A nanobody against the helix and loop of a DUF3168 protein

A short helix running into a long loop offers a binder an awkward mixture: greasy side chains that favor burial, scattered among charges and backbone groups that need partners if they lose their water. This was the problem posed by the target, a DUF3168 domain-containing protein from Erysipelotrichaceae.

Target sequence: MIELLLKSGIDTYMERPKDAPEEYCIVERTGSSSSNYVTTVTIAVQSISGSLAKAAKLNEKVKKILLTADIEGISSIKLMSDYNFTNTAAKQHRYQAVYSVVTKEL

Starting nanobody, numbered sequentially along the chain: QVQLQESGGGLVQPGGSLRLSCAASGSNFSSYRIGWYRQAPGKQRELVAAIYGRSNAYYADSVKGRFTISRDNAKNTVYLQMNSLKPEDTAVYYCTALSVYESRKYWGQGTQVTVSS

Computed backbone of the complex, before any changes:
Amino acid sequence: MIELLLKSGIDTYMERPKDAPEEYCIVERTGSSSSNYVTTVTIAVQSISGSLAKAAKLNEKVKKILLTADIEGISSIKLMSDYNFTNTAAKQHRYQAVYSVVTKEL
Amino acid sequence: QVQLQESGGGLVQPGGSLRLSCAASGSNFSSYRIGWYRQAPGKQRELVAAIYGRSNAYYADSVKGRFTISRDNAKNTVYLQMNSLKPEDTAVYYCTALSVYESRKYWGQGTQVTVSS
């Protein structure tokens, strides 16, 4: 997932970078479960930009990239939810999308 | 950590070509996304090309078909071949290395490219 976003020209990190650009994504694994010999991982992707409209546009671009891609080691990606996740205290315009990711465990 | 050193900038006539080089020092060069940004006077820096892995590269629409990014992991070097140069390509070009694991982006010092008659 991170690899695909990077290849698409989107700055993508696992934590907030110290010298953050105006526009970037953070990818976090928020949970996982295993059932019936399948591992399902919950991934949150934050889209940060200089305005709420730009953050929403980046979020749409990320959804299109992730939901239409064929990623090695991943059987499926499903969007669970997305929403405005602006950090009002930090005045950081942010959207969050939460994905359910099924991996190809061997 | 990685340190980046750009070279190959200069003055060129419209329609000409330049090849920028970015030499990296440090470990794990192959794990970074290497990108070229440019900044013209009075403008924000823009990503013009990036390479991650060994396959298709990213290009900004303004440079597609004219610029080619390539990577030589054995030499820890990335190249930006710039063909059919235009006056609007005039900028300081910066090499960058993005590390996901470090949550950092490293910058070179920049090299001036001037396209003028």

The nanobody's Arg33, Tyr37 and Lys105 initially surrounded the target's Asp11. From CDR2, Tyr52 and Tyr58 covered the target's Glu3 to Gly9 stretch, while CDR3 reached its Ile2, Leu6 and Tyr13 to Glu15. All structures here were computed, and the effect of each change was inferred from those predictions rather than measured. Changes always refer to the nanobody.

The first design combined Ser55Tyr and Tyr58Gly in CDR2 and was predicted to be very damaging. Ser55 had only grazed the target's Lys7, but Tyr58 had covered its Ser8 and Gly9. The variant could not be placed reliably, perhaps because glycine left that patch bare, though the added bulk at 55 could also have mattered.

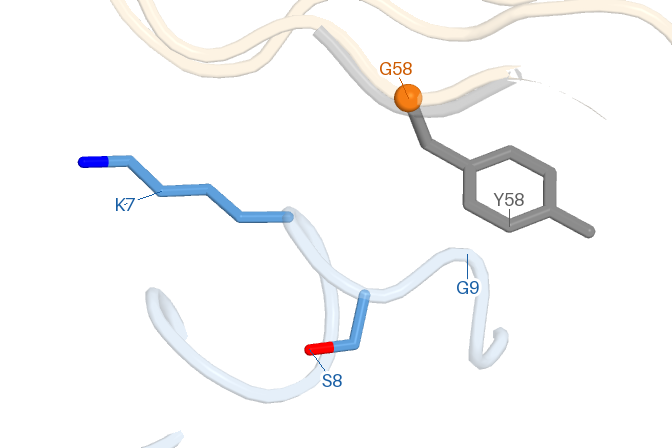
Tyr58Gly laid onto the earlier pose near target Lys7, Ser8 and Gly9, with the old side chain gray, the new orange and the target blue. The close-ups each come from a single predicted structure, whose polar contacts are dashed; the text goes by what most predictions agree on, which may be fewer bonds.

Ile34Met, Asn56Ser and Lys105Phe together were predicted to strengthen binding, and this design became the current lead. Position 105 in CDR3 gave up its salt bridge to the target's Asp11, instead lying against Ala20 and Pro21 and making a backbone hydrogen bond with Lys18. The nanobody's Tyr37 and Trp107 joined it around that proline, whose ring suits aromatic neighbors. Ser56 newly touched the target's Lys7, while Met34 made no lasting contact. No single change could claim the gain.

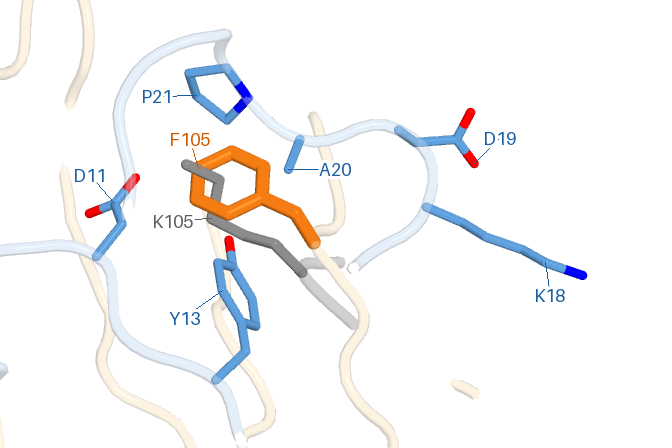
Lys105Phe with target Asp11, Tyr13 and Lys18 to Pro21.

With Tyr52His and Ser103Leu, predicted binding was sharply reduced. Tyr52 had rested on the target helix at Glu3, Leu6 and Lys7, and Ser103 had hydrogen bonded to the backbone of the target's Glu15. Leucine is larger and has no hydroxyl, a plausible mismatch for that site, but no dependable complex emerged to inspect.

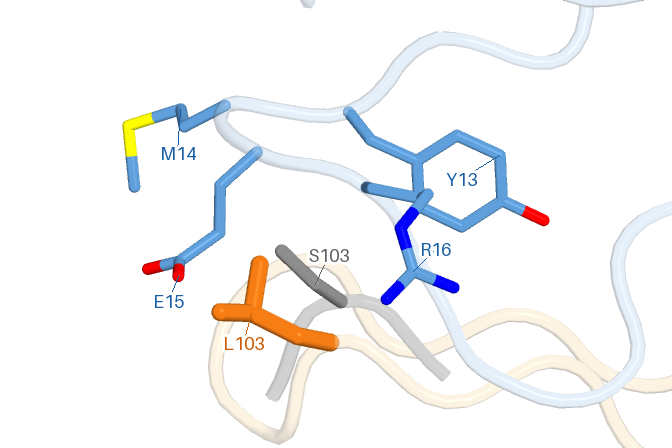
Ser103Leu beside target Tyr13 to Arg16.

The next design, Tyr52His and Ser103Leu plus Phe105Lys, was also predicted to be very damaging. Returning to the original lysine removed the ring beside the target's Ala20 and Pro21, and the binding arrangement remained uncertain.

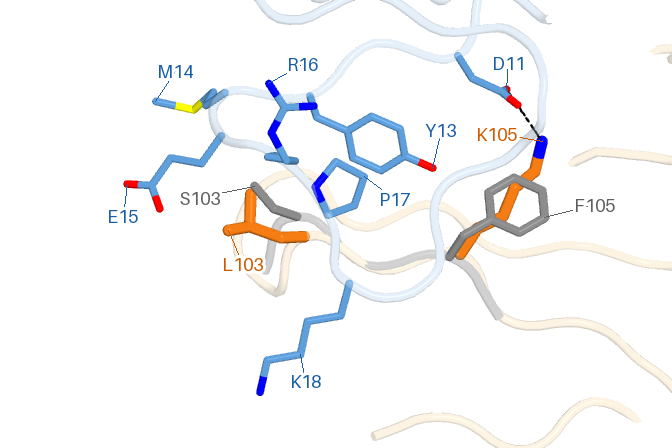
Ser103Leu and Phe105Lys with target Asp11 and Tyr13 to Lys18.

Ser103Leu and Phe105Lys, with Tyr52 left in place, were predicted to weaken binding greatly. Again there was no credible placement. Altering these two CDR3 contacts with the target loop was enough, without any change on the helix side.

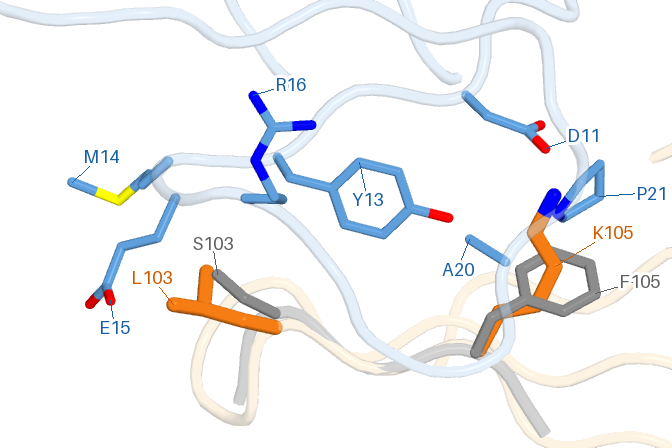
Ser103Leu and Phe105Lys laid onto the earlier pose near target Tyr13, Glu15 and Pro21.

Predicted binding fell steeply with Ser55Thr, Val100Ala and Phe105Arg. Ala100 made a backbone hydrogen bond to the target's Met14 but lost valine's nonpolar contact with Ile2 and Met14. Arg105 bonded to the target's Asp11 and Tyr13 and still touched Pro21, yet the nanobody's Tyr37 and Trp107 left that proline. Thr55 stayed clear of the interface. The new polar bonds apparently could not repay the lost packing.

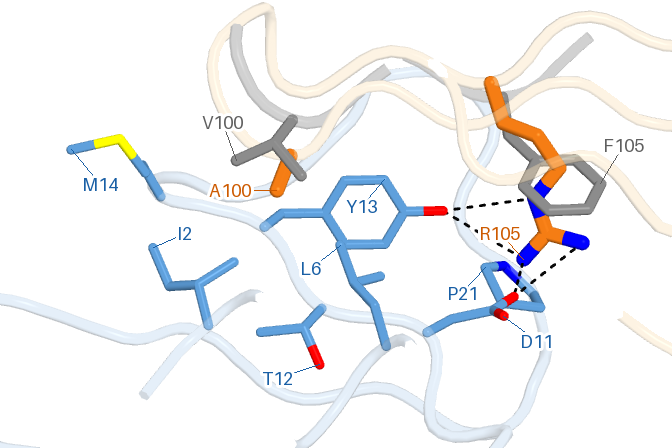
Phe105Arg and Val100Ala with target Ile2, Asp11, Tyr13, Met14 and Pro21.

Tyr52His with Phe105Lys was predicted to be damaging. The smaller His52 kept the target's Glu3 and Leu6 but missed Lys7, and Lys105 traded Ala20 and Pro21 for the old Asp11 salt bridge. This design still settled into a defined complex, whereas the same pair plus Ser103Leu had not, which implicated the leucine.

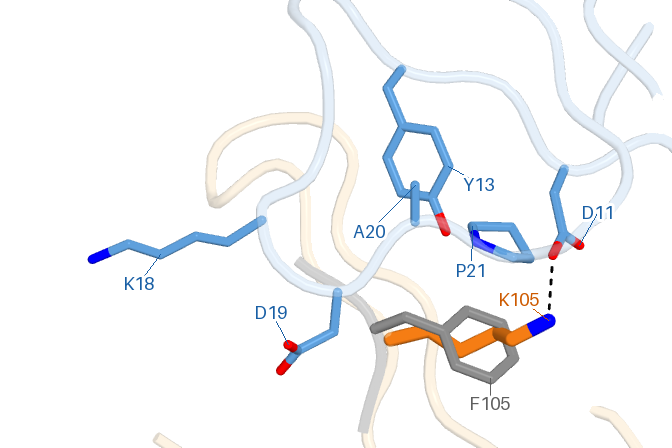
Phe105Lys with target Asp11, Tyr13 and Lys18 to Pro21.

Tyr101Lys and Ser103Leu, both in CDR3, greatly reduced predicted binding and left the complex unresolved. Tyr101 had made no persistent target contact, so suspicion fell on replacing the serine beside the target's Glu15, although an effect of the lysine on loop shape remained possible.

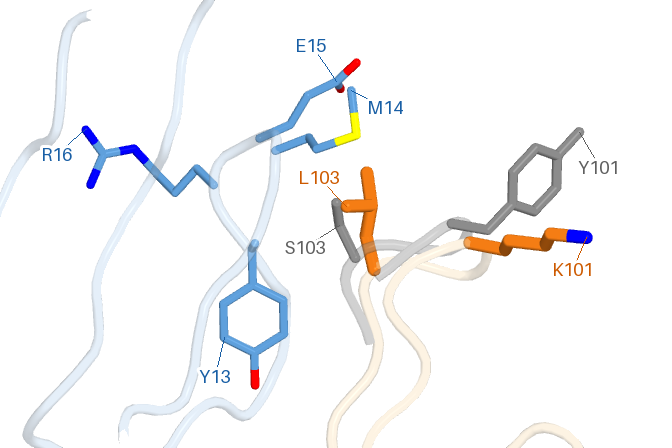
Ser103Leu and Tyr101Lys near target Tyr13 to Arg16.

A design carrying Ser31Thr, Ser55Gly and Phe105Arg was predicted to be very damaging, with no trustworthy placement. Neither serine had held the target steadily. The only direct contact altered was Phe105, where a flexible charge replaced the ring against the target's Ala20 and Pro21.

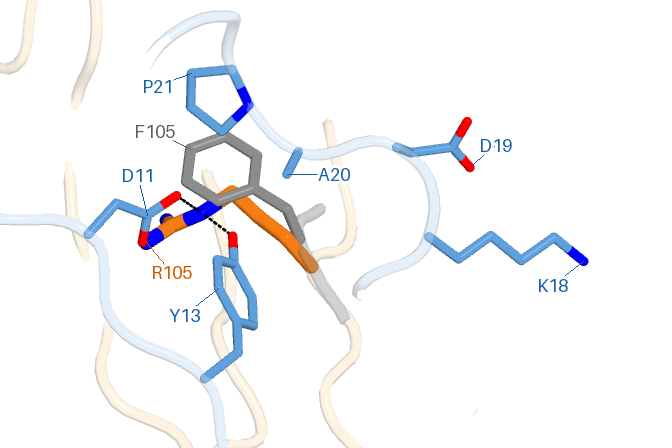
Phe105Arg near target Asp11, Tyr13 and Lys18 to Pro21.

Tyr52Glu, Ser99Lys and Phe105Ser were predicted to weaken binding. Glu52 put a negative charge near the target's Glu3, probably a repulsive pairing, and Lys99 lost serine's faint contact with its Tyr13. Ser105 hydrogen bonded to that tyrosine but no longer covered Ala20 and Pro21. A new salt bridge from framework Arg45 to the target's Glu22 did not make up the difference.

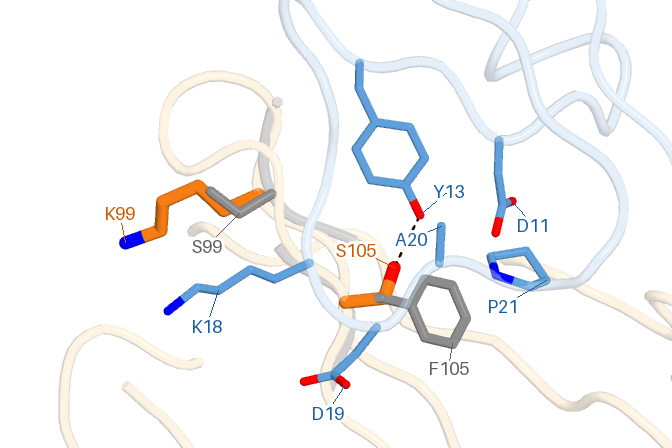
Phe105Ser and Ser99Lys with target Tyr13 and Lys18 to Pro21.

For Arg33Tyr, Leu98Ile and Ser103Arg, predicted binding was much reduced. Arg33 in CDR1 had paired with the target's Asp11 and bonded to its Leu6 backbone, while Leu98 had nestled among Leu6, Asp11 and Tyr13. The changes removed a charge, moved a branch point and added bulk beside the target's Glu15. Without a reliable structure, their effects could not be separated.

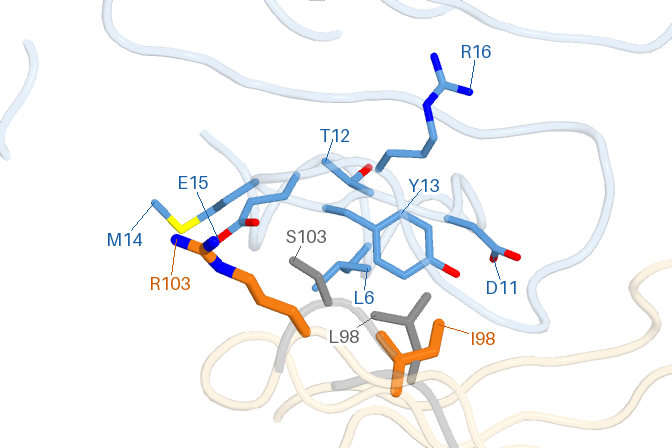
Ser103Arg and Leu98Ile laid onto the earlier pose near target Leu6, Asp11, Tyr13 and Glu15.

Ser56Asp and Phe105Arg were predicted to weaken binding severely. Both formed salt bridges, to the target's Lys7 and Asp11 respectively. However, the nanobody's Arg33 switched from Asp11 to the target's Glu3, and Tyr37 lost its own bond to Asp11. The new arginine may have displaced the aspartate's existing partners, while also leaving Ala20 and Pro21 uncovered.

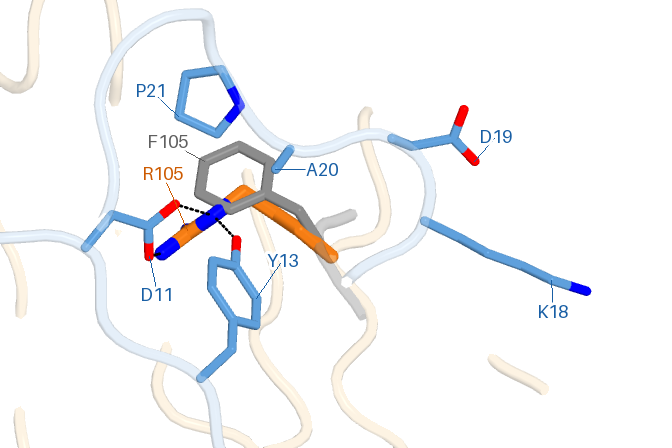
Phe105Arg with target Asp11, Tyr13 and Lys18 to Pro21.

Two nonpolar changes, Tyr58Met and Phe105Leu, were predicted to be damaging. Met58 kept the target's Gly9 but lost Ser8, and Leu105 kept Pro21 but lost Ala20 and the Lys18 backbone bond. Each covered less than the ring it replaced, suggesting that shape mattered as well as greasiness.

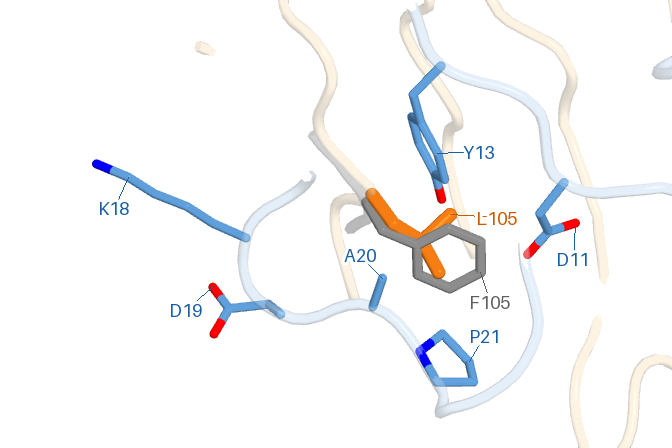
Phe105Leu with target Lys18 to Pro21.

Tyr58Phe with Val100Trp was predicted to be advantageous, and both changes entered the current lead. Phe58 covered the target's Ser8 and Gly9 without needing a hydroxyl. Trp100 spanned its Ile2, Leu6 and Met14, adding the leucine to valine's reach, and hydrogen bonded backbone to backbone with Met14. The nanobody's Ser103 and Tyr52 gained hydrogen bonds to the target's Met14 backbone and Glu3 respectively, though Phe105 lost its Lys18 bond. Fuller burial of the nonpolar patch was a likely explanation, but tryptophan was never tested alone.

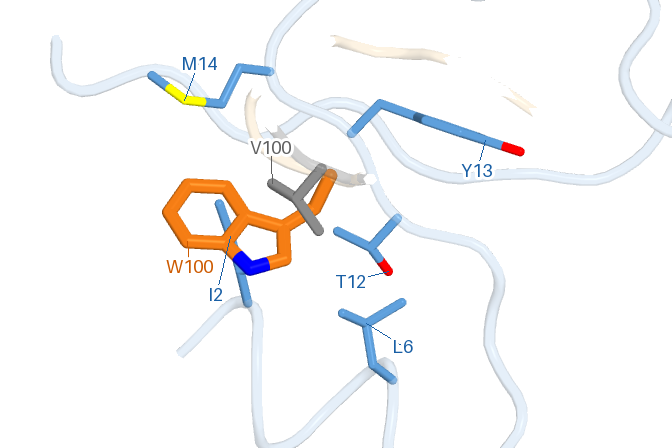
Val100Trp with target Ile2, Leu6 and Met14.

On this new background, Ser103Leu and Phe105Lys again reduced predicted binding drastically. Ser103 had been bonding to the target backbone at both Met14 and Glu15, and Phe105 had covered Ala20 and Pro21. With both replaced, even Trp100 could not secure a convincing complex.

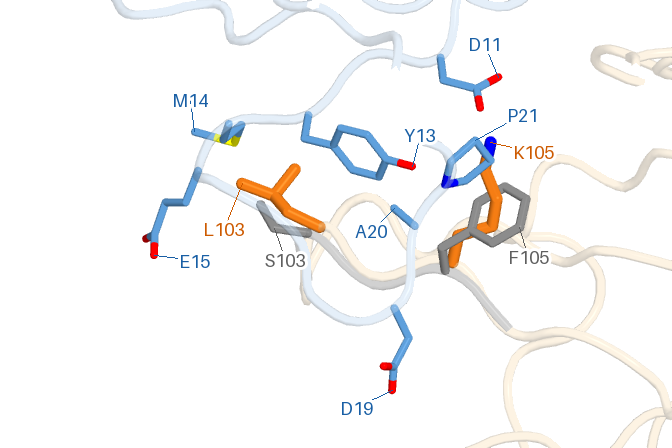
Ser103Leu and Phe105Lys laid onto the earlier pose near target Met14, Glu15, Ala20 and Pro21.

Ser56Asn, Trp100Ala and Phe105Arg were predicted to be very damaging. Asn56 still touched the target's Lys7, but Ala100 retained only the Met14 backbone bond, abandoning the nonpolar patch. Arg105 paired with the target's Asp11, while the nanobody's Tyr37 lost Asp11 and Pro21 and its Leu47 lost Gly9. Once more, a salt bridge seemed a poor exchange for packing.

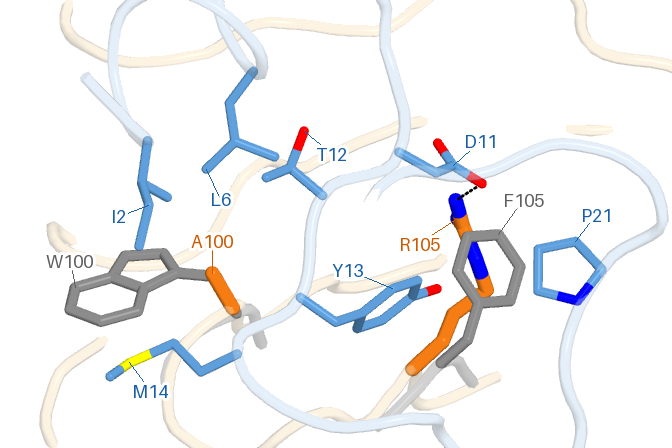
Trp100Ala and Phe105Arg with target Ile2, Leu6, Asp11, Met14 and Pro21.

The best design overall carried Ile34Met, Asn56Ser, Tyr58Phe, Val100Trp and Lys105Phe. Its predicted binding was greatly improved over the start, although the modelled interface was only moderately certain.

Its sequence: QVQLQESGGGLVQPGGSLRLSCAASGSNFSSYRMGWYRQAPGKQRELVAAIYGRSSAFYADSVKGRFTISRDNAKNTVYLQMNSLKPEDTAVYYCTALSWYESRFYWGQGTQVTVSS

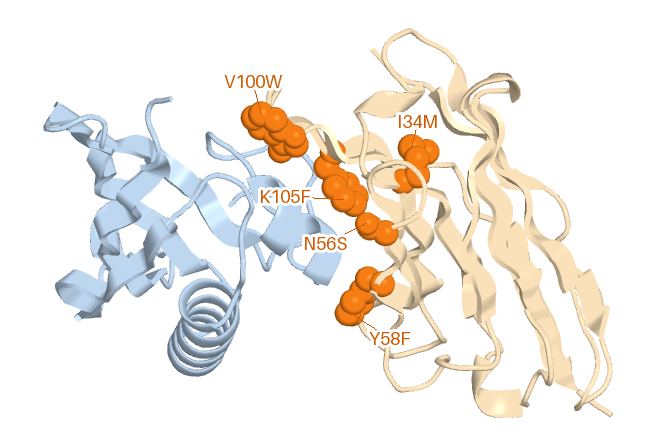
The final complex, with the target pale blue, the nanobody pale orange and side chains that differ from the start as orange spheres.

For this target, the predictions favor aromatic rings at four nanobody positions: Trp100 over the target's Ile2, Leu6 and Met14; Phe105 against Ala20 and Pro21, supported by Tyr37 and Trp107; Tyr52 along the helix; and phenylalanine or tyrosine at 58 over Ser8 and Gly9. They favor keeping Arg33 and Tyr37 as partners for the target's Asp11, Leu98 beside them, and a small, polar Ser103 against the target backbone at Met14 and Glu15.

They disfavor bulk at 103, alanine at 100, an acid at 52 facing the target's Glu3, and giving up the ring at 105 for another charge near Asp11. Since changes always came in groups, these preferences are firmest at 103 and 105, where the pattern recurred in several backgrounds.